# Fitting a minibinder to a Maribacter DUF7668 domain

The starting design was a 92-residue helical minibinder that lay across the strands of its target, a DUF7668 domain-containing protein from Maribacter.

Target sequence: MIDNDMHQLAYNLNNELLDYINHRNLNKLNSNYGITSAMFEEIEEVINDVGVDLKKVGLKIKGGKLLDIWEFDELNGYGVEVDLITINGERTDLTLITELDKVGEGYKLEYRQLGVM

Starting binder sequence: MKKKYIKRMKKLKERYPKKYELRINTMKDLMIKNNIKIGKGKITIEQLKKVAKEFNEELEKKGLSKLPKEEAAFIAYLQSRYGPDFEKDLLK

Predicted structure:
């Protein structure tokens, strides 16, 4: 069961993660999302492979607040996927794949993969 | 959902063949370590959860991003059910 609050939380957290990626904020990527410099190098490789230069053009969620979210059947938490475009509105083949894990009374967004669809 | 993971696996293999092979071999090694039969096997839900968790821990140690939980479990299922050549049936 996915309500509006869960959608909004997933959207806000994925936007925060994208903001840190766009600005190469390695400290926040590590402290908030567990993304090491080695993992960020992998993320940069994928972005560069699709022809996006992060230093010139950032990435944003395609379609505003619309994202794919579902609750796992046998694995606790939620899967979240968002398709990305450039800030200029150009199509990419990139999808940001994350998970929401319940931590106490709240949720923590976990980075999983940036992949080409 | 199954078709989505197959498409992602194919893309990863095409674009990043060494990282793909490292992930496939990491899961294979973990299944062997946990006495899970590869090929014509019947992996239990508890075994899936265990190896998917250990898989992501091993990926992290190798400096690789973790896989989505459902994708990691799907890889374990495929190796158990179809063995090391599961790609021949799914990537035709």
């Amino acid at each position: 069961m996915i309500d509006n609050d869960m959608h909004q939380l997933a959207y806000n957290l994925n936007n925060e993660l994208l903001d840190y990626i766009n600005h190469r904020n390695l400290n926040k990527l590590n402290s908030n999302y567990g993304i090491t410099s080695a993992m960020f190098e992998e993320i940069e490789e994928v972005i560069n492979d699709v022809g996006v230069d992060l230093k010139k053009v950032g990435l944003k969620i395609k379609g505003g607040k619309l994202l794919d979210i579902w609750e796992f059947d046998e694995l606790n938490g939620y899967g979240v996927e968002v398709d990305l475009i450039t800030i200029n509105g150009e199509r990419t083949d990139l999808t940001l794949i994350t998970e929401l894990d319940k931590v106490g009374e709240g949720y923590k967004l976990e980075y999983r993969q940036l992949g080409v669809m | 959902m199954k078709k989505k993971y197959i498409k992602r696996m194919k893309k990863l293999k095409e674009r990043y063949p060494k990282k793909y092979e490292l992930r496939i071999n990491t899961m294979k090694d973990l299944m062997i370590k946990n006495n899970i039969k590869i090929g014509k096997g019947k992996i239990t839900i508890e075994q899936l959860k265990k190896v998917a968790k250990e898989f992501n821990e091993e990926l992290e140690k190798k400096g690789l991003s973790k896989l989505p939980k459902e994708e990691a479990a799907f890889i374990a299922y495929l190796q158990s059910r179809y063995g090391p050549d599961f790609e021949k049936d799914l990537l035709k």

All structures here were computed, and every effect described reflects how a prediction rated the interface, with nothing measured.

The binder's first helix offered Lys4 and Arg8 to the target's Glu81. Further along, binder Arg15, Tyr16, Lys19 and Arg23 faced an acidic target helix carrying Glu42, Glu45 and Asp49. A binder loop containing Ser65 to Pro68 passed the target's Arg112, then led into helix 4, where Lys69 and Glu70 met the target's Trp70, Phe72, Leu75 and Glu99. Each design below was compared with the baseline, meaning the best design up to that point.

## Around the target's Glu42 and Gln113

R23Y, in binder helix 2, left predicted binding about the same. Arg23 had formed a salt bridge with the target's Glu42, whereas the tyrosine found no lasting partner. Binder Lys19 also lost its salt bridge, while Lys11 gained a hydrogen bond to the backbone of target Met117. The bridges seemed dispensable or compensated for, and the baseline stayed as it was.

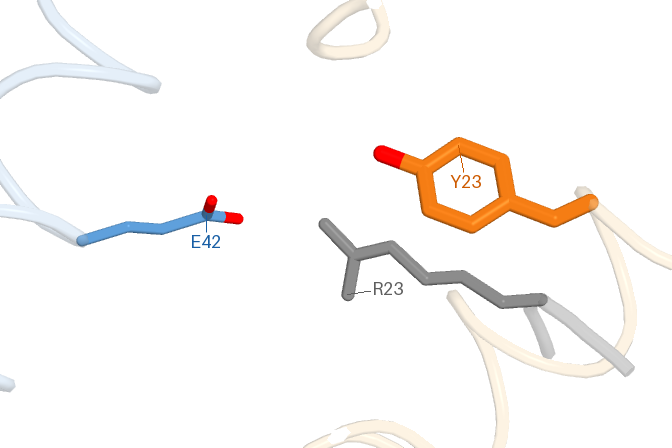
R23Y near the target's Glu42, with the old side chain in gray, the new one in orange and target residues in blue. Throughout, dashed lines are the polar contacts of just the one model drawn; a bond that most other predictions lack is treated as absent in the text.

L64K, in the binder loop, ranked higher and became the baseline. Leu64 had only grazed the target's Glu42, and the lysine made no persistent contact, although binder Arg23 now hydrogen-bonded to target Gln113. A positive charge may suit this acidic neighborhood, but the contacts did not clearly explain the gain.

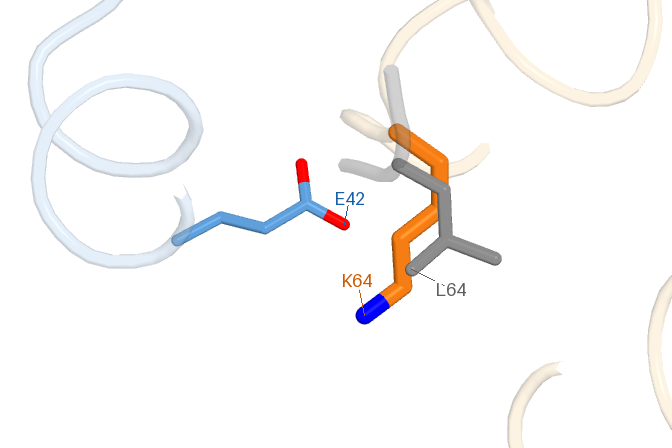
L64K beside the target's Glu42.

With R23N/L67H, predicted affinity decreased sharply. The shorter Asn23 lost the hydrogen bond to target Gln113. In the loop, Leu67 had rested against Gln113 while its backbone hydrogen-bonded to target Arg112, and histidine only brushed those residues. Both mutations loosened the same patch, so neither could be blamed alone.

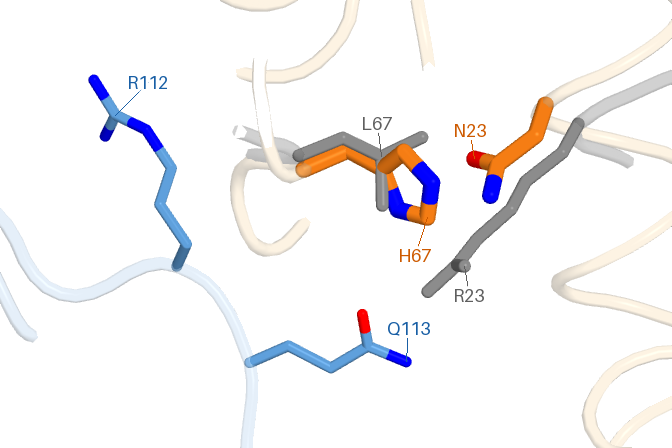
L67H and R23N with the target's Arg112 and Gln113.

## The target's Trp70 and Asp49

Y5F, in binder helix 1, ranked lower. Tyr5 had made only glancing contact with the target's Trp70, and phenylalanine held none. More distantly, binder Lys69 lost its hold on target Phe72 and the Asn76 backbone. Since only a hydroxyl was removed, that group may have helped seat the binder.

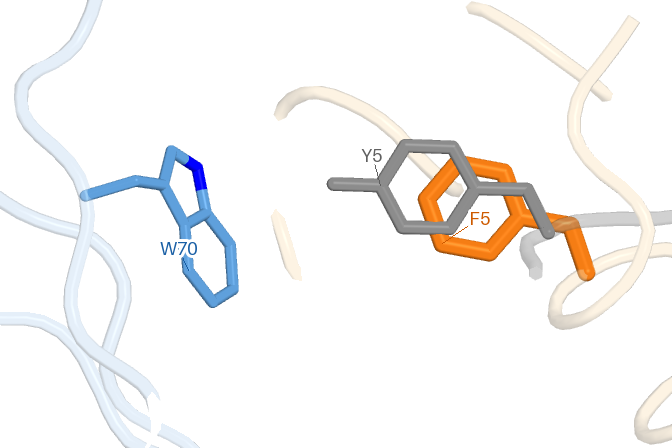
Y5F next to the target's Trp70.

Predicted binding was also weaker with E70D, at the start of binder helix 4. Aspartate kept the charge, the hydrogen bond to target Trp70 and the packing against Phe72. The contacts therefore offered no explanation, though a shorter side chain might make the same interactions with poorer geometry.

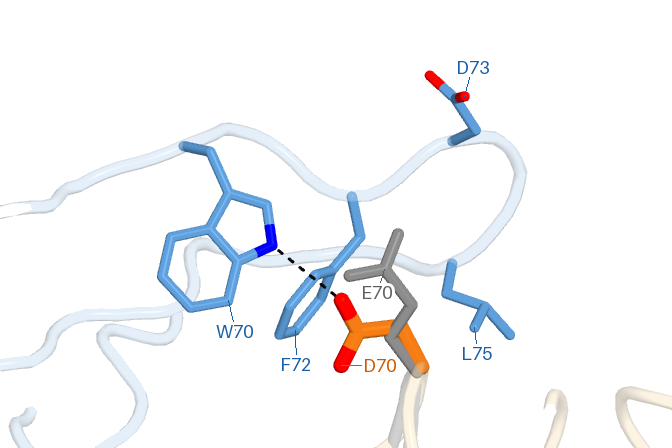
E70D among the target's Trp70, Phe72, Asp73 and Leu75.

R15Y, late in binder helix 1, made no real difference to the ranking and was not kept. The arginine's hydrogen bond to the backbone of target Asp49 disappeared, and tyrosine put nothing in its place, suggesting that the bond contributed little.

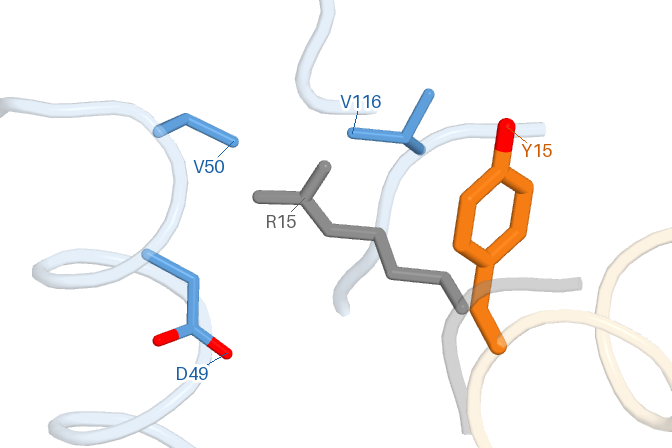
R15Y near the target's Asp49, Val50 and Val116.

K4R/R23Y increased predicted affinity, and both mutations entered the baseline. Binder Lys4 had lain against target Trp70 and paired with Glu81. Arginine, whose broad guanidinium group can engage several carboxylates, kept these contacts and added a salt bridge to target Asp68. Tyr23 preserved the hydrogen bond to target Gln113. The earlier neutral result for R23Y pointed toward Arg4 as the source of the gain, but that comparison preceded L64K, and K4R was never tested alone.

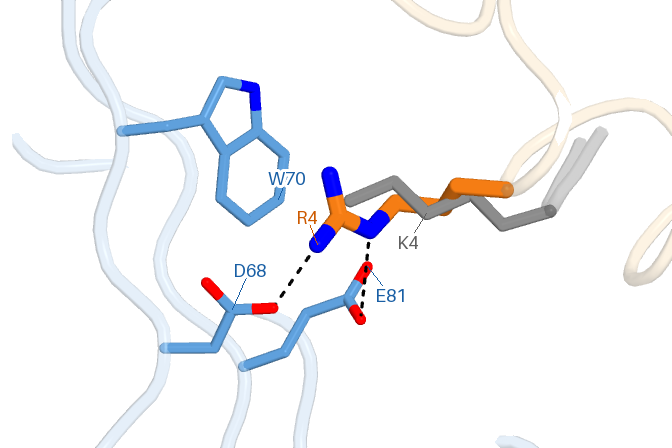
K4R with the target's Asp68, Trp70 and Glu81.

The Y5V design ranked far lower. The binder's tyrosine had lightly touched target Trp70 and Phe72, while valine engaged neither. Further along, binder Arg8, Arg15 and Tyr16 all lost contacts. A small, branched residue that is unfavorable in helices may have disturbed the placement of helix 1. Together with Y5F, this suggested that both ring and hydroxyl mattered.

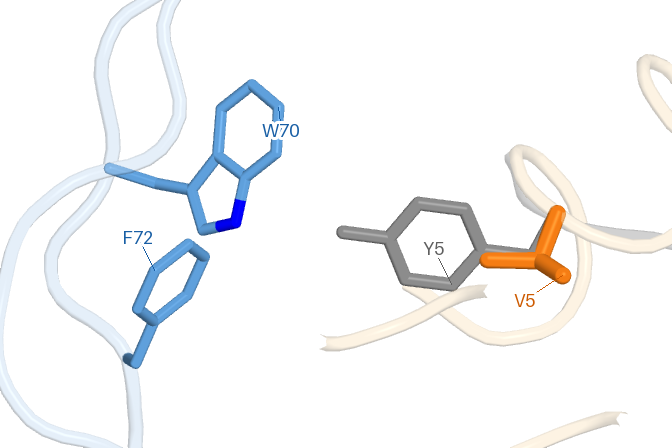
Y5V facing the target's Trp70 and Phe72.

## Across the target's strands

L67E made predicted binding much weaker. Like histidine before it, glutamate lost the binder's backbone hydrogen bond to target Arg112 and the close packing against Gln113. Binder Arg15 and Tyr16 also let go of target Asp49. An acid near an arginine might look attractive, but this position appeared to need a nonpolar side chain to hold the loop in place.

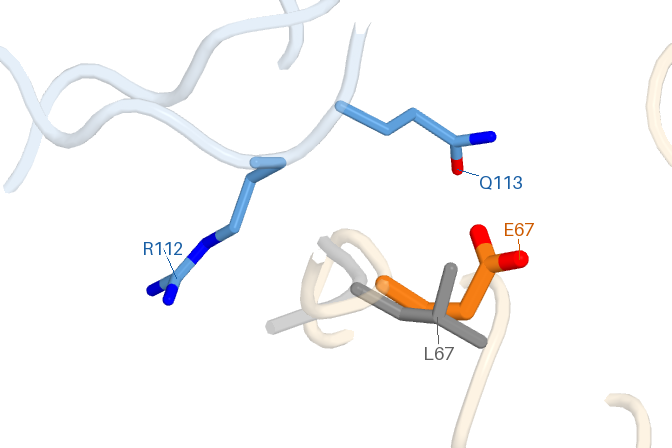
L67E beside the target's Arg112 and Gln113.

R8K, in binder helix 1, brought a large decrease in predicted affinity. Lysine retained the salt bridge to target Glu81 but lost arginine's packing against Ile97 and Met117, and the binder's hydrogen bonds to target Asp49 vanished too. Charge alone was apparently insufficient, and arginine's broad, flat end probably supplied useful surface.

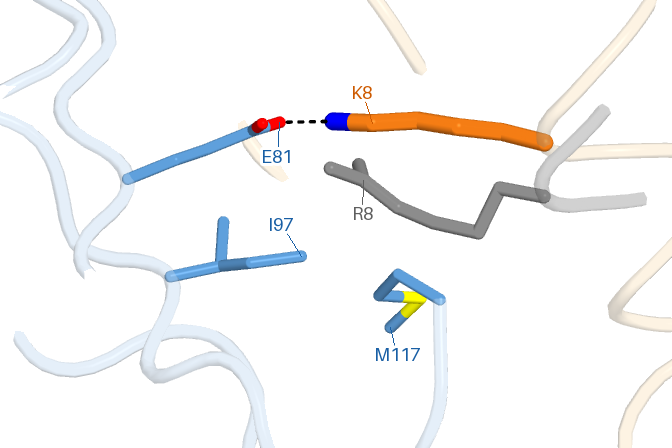
R8K with the target's Glu81, Ile97 and Met117.

R8G/S65G ranked far lower as well. Gly8 gave up every target contact that arginine had made. In the binder loop, Gly65 kept a backbone hydrogen bond to target Glu42 but lost the side-chain bond to it and the backbone bond to Gln113. Glycines also add flexibility, and the damage could not be divided between the two.

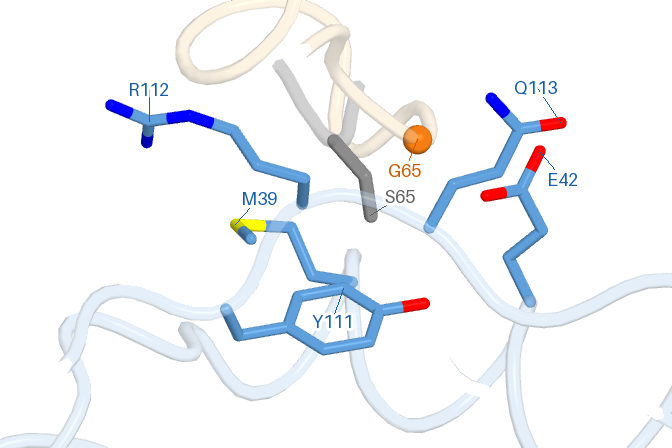
S65G among the target's Met39, Glu42, Tyr111, Arg112 and Gln113.

With P68L, predicted binding was stronger, and this design became the baseline. The binder's proline had touched target Ile97 and Arg112. Leucine kept both and reached Trp70, Phe72, Gly79 and Glu99 too. Because glycine has no side chain, Gly79 plausibly left a hollow among these larger residues that leucine could fill. Binder Tyr5 now packed against and hydrogen-bonded to target Trp70, while Arg15 and Tyr16 lost their hydrogen bonds to target Asp49, although Arg15 held it through a salt bridge.

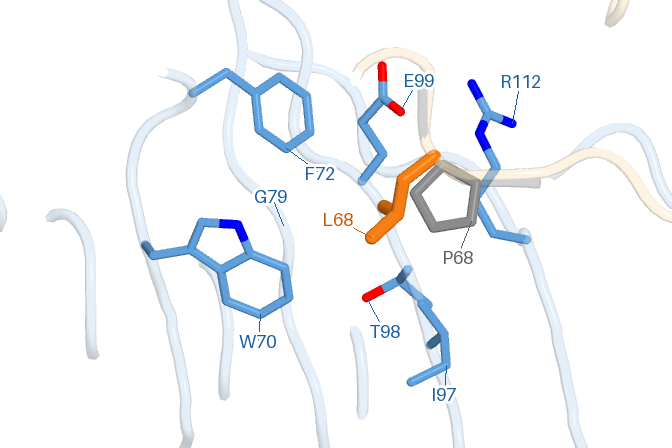
P68L surrounded by the target's Trp70, Phe72, Gly79, Ile97, Thr98, Glu99 and Arg112.

R8Y left predicted affinity essentially unchanged and was not adopted. Tyrosine replaced the salt bridge to target Glu81 with a hydrogen bond, maintained the packing against Ile97 and also reached Met117. Although the baseline had changed since R8K, the contrast suggested that a broad side chain with a polar tip mattered more at binder position 8 than positive charge.

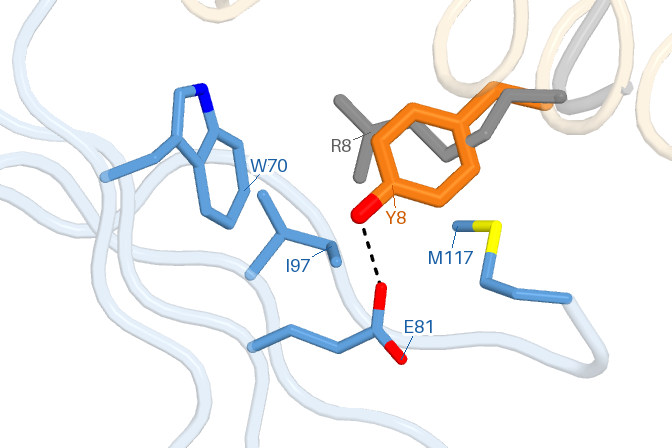
R8Y with the target's Trp70, Glu81, Ile97 and Met117.

## The margins of the interface

K11R/S65R ranked lower. In binder helix 1, Arg11 gained a hydrogen bond to the backbone of target Val116 but lost lysine's contact with Met117. Arg65 traded serine's contacts with target Glu42 and Tyr111 for packing against Arg112 and Gln113 and a hydrogen bond to the Arg112 backbone. Binder Tyr5 also came away from target Trp70. The new contacts apparently did not repay the losses, though either mutation could have been responsible.

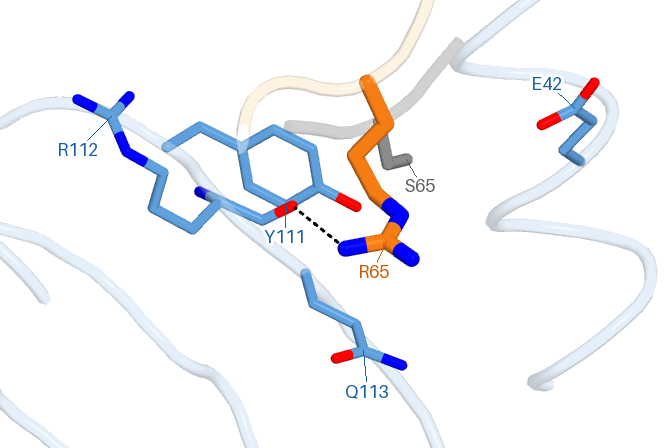
S65R near the target's Glu42, Tyr111, Arg112 and Gln113.

Predicted affinity decreased steeply with G63A/E70Y. Binder Gly63 had skimmed target Ala38 and Met39, and alanine made no stable contact. Tyr70 lay against target Phe72 and Leu75, removing glutamate's like-charge encounter with Asp73 but also its hydrogen bond to that residue's backbone. Binder Lys66 and Leu68 each lost a contact as well. Either the bulky ring or the loss of a flexible glycine could have shifted the loop.

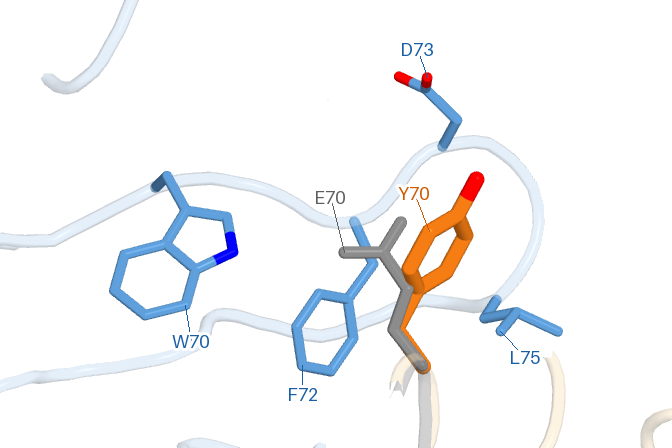
E70Y among the target's Trp70, Phe72, Asp73 and Leu75.

M1T/R15V ranked about level with the baseline, which was retained. The binder's first residue lost a faint contact with target Asp73. Val15 gave up the salt bridge to target Asp49 and only grazed Val116. As with R15Y, this edge of the interface appeared tolerant.

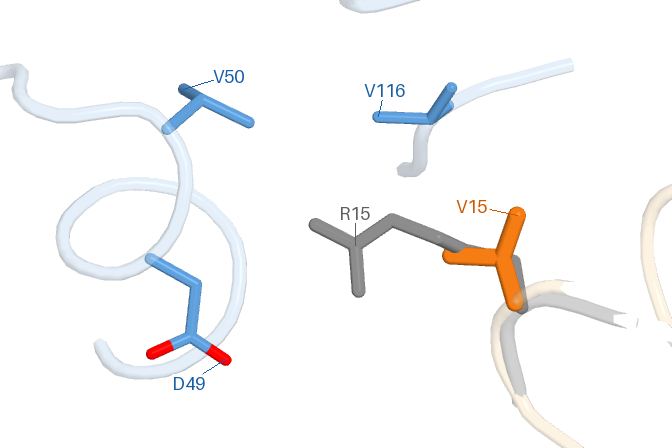
R15V near the target's Asp49, Val50 and Val116.

For Y23F/K66R, predicted binding was much the same, and neither mutation was carried forward. Binder Phe23 still lay against target Gln113, without the hydrogen bond. Arg66 added a salt bridge to target Glu110 and hydrogen bonds to the backbones of Gly34, Tyr111 and Arg112, while remaining close to the positive charge of Arg112. The mutations may have offset each other, or the extra polar contacts may have gained little over contact with water.

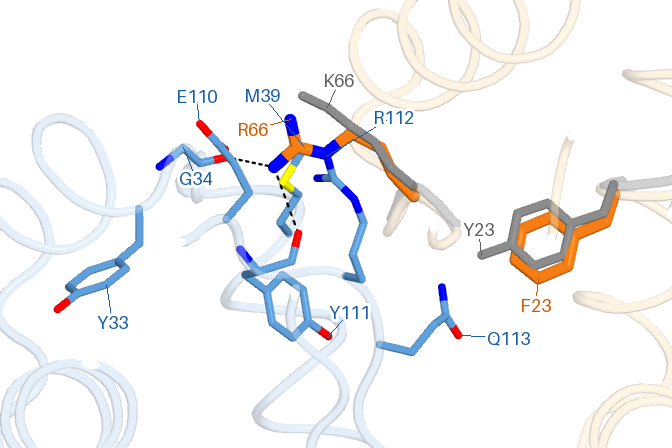
K66R and Y23F with the target's Tyr33, Gly34, Met39, Glu110, Tyr111, Arg112 and Gln113.

## The complete interface

The best design carried K4R/R23Y/L64K/P68L. It ranked far higher than the starting design, and its interface was predicted with confidence.

Final binder sequence: MKKRYIKRMKKLKERYPKKYELYINTMKDLMIKNNIKIGKGKITIEQLKKVAKEFNEELEKKGKSKLLKEEAAFIAYLQSRYGPDFEKDLLK

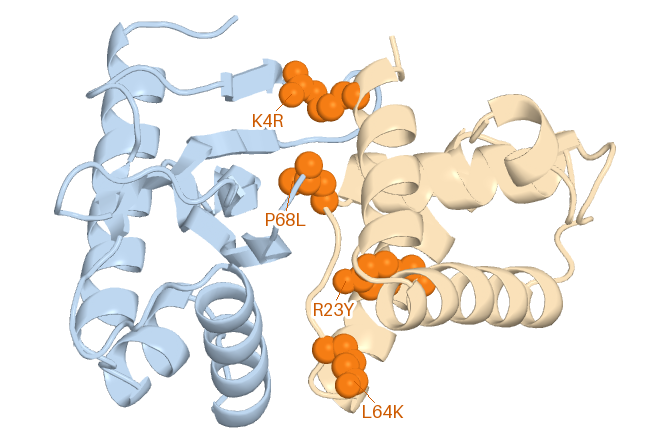
The final complex, with the target in pale blue, the binder in pale orange and the side chains that differ from the start as orange spheres.

The predictions favored a binder that filled the largely hydrophobic patch formed by the target's Trp70, Phe72, Gly79 and Ile97 with leucine at position 68. Beside it, they preferred Leu67 against target Gln113, with its backbone bonded to Arg112. Binder Lys69, never varied, stayed paired with the target's acidic Glu99 and Asp101. On helix 1, they favored tyrosine at position 5 beside target Trp70, and a broad, polar-tipped arginine or tyrosine at position 8 spanning target Glu81 and Ile97. Arg4, reaching target Asp68 and Glu81, and Tyr23, against target Gln113, were favored as a pair. Lys64 helped without a clear contact, Glu70 was preferred to aspartate, and position 15 tolerated varied side chains.

The predictions argued against trimming binder position 5, substituting lysine at position 8 and placing an acid at position 67. They also disfavored designs that replaced Gly63, Ser65 or Leu67 alongside another mutation. Overall, they rewarded close packing over the target's strands more consistently than extra polar contacts at the margins.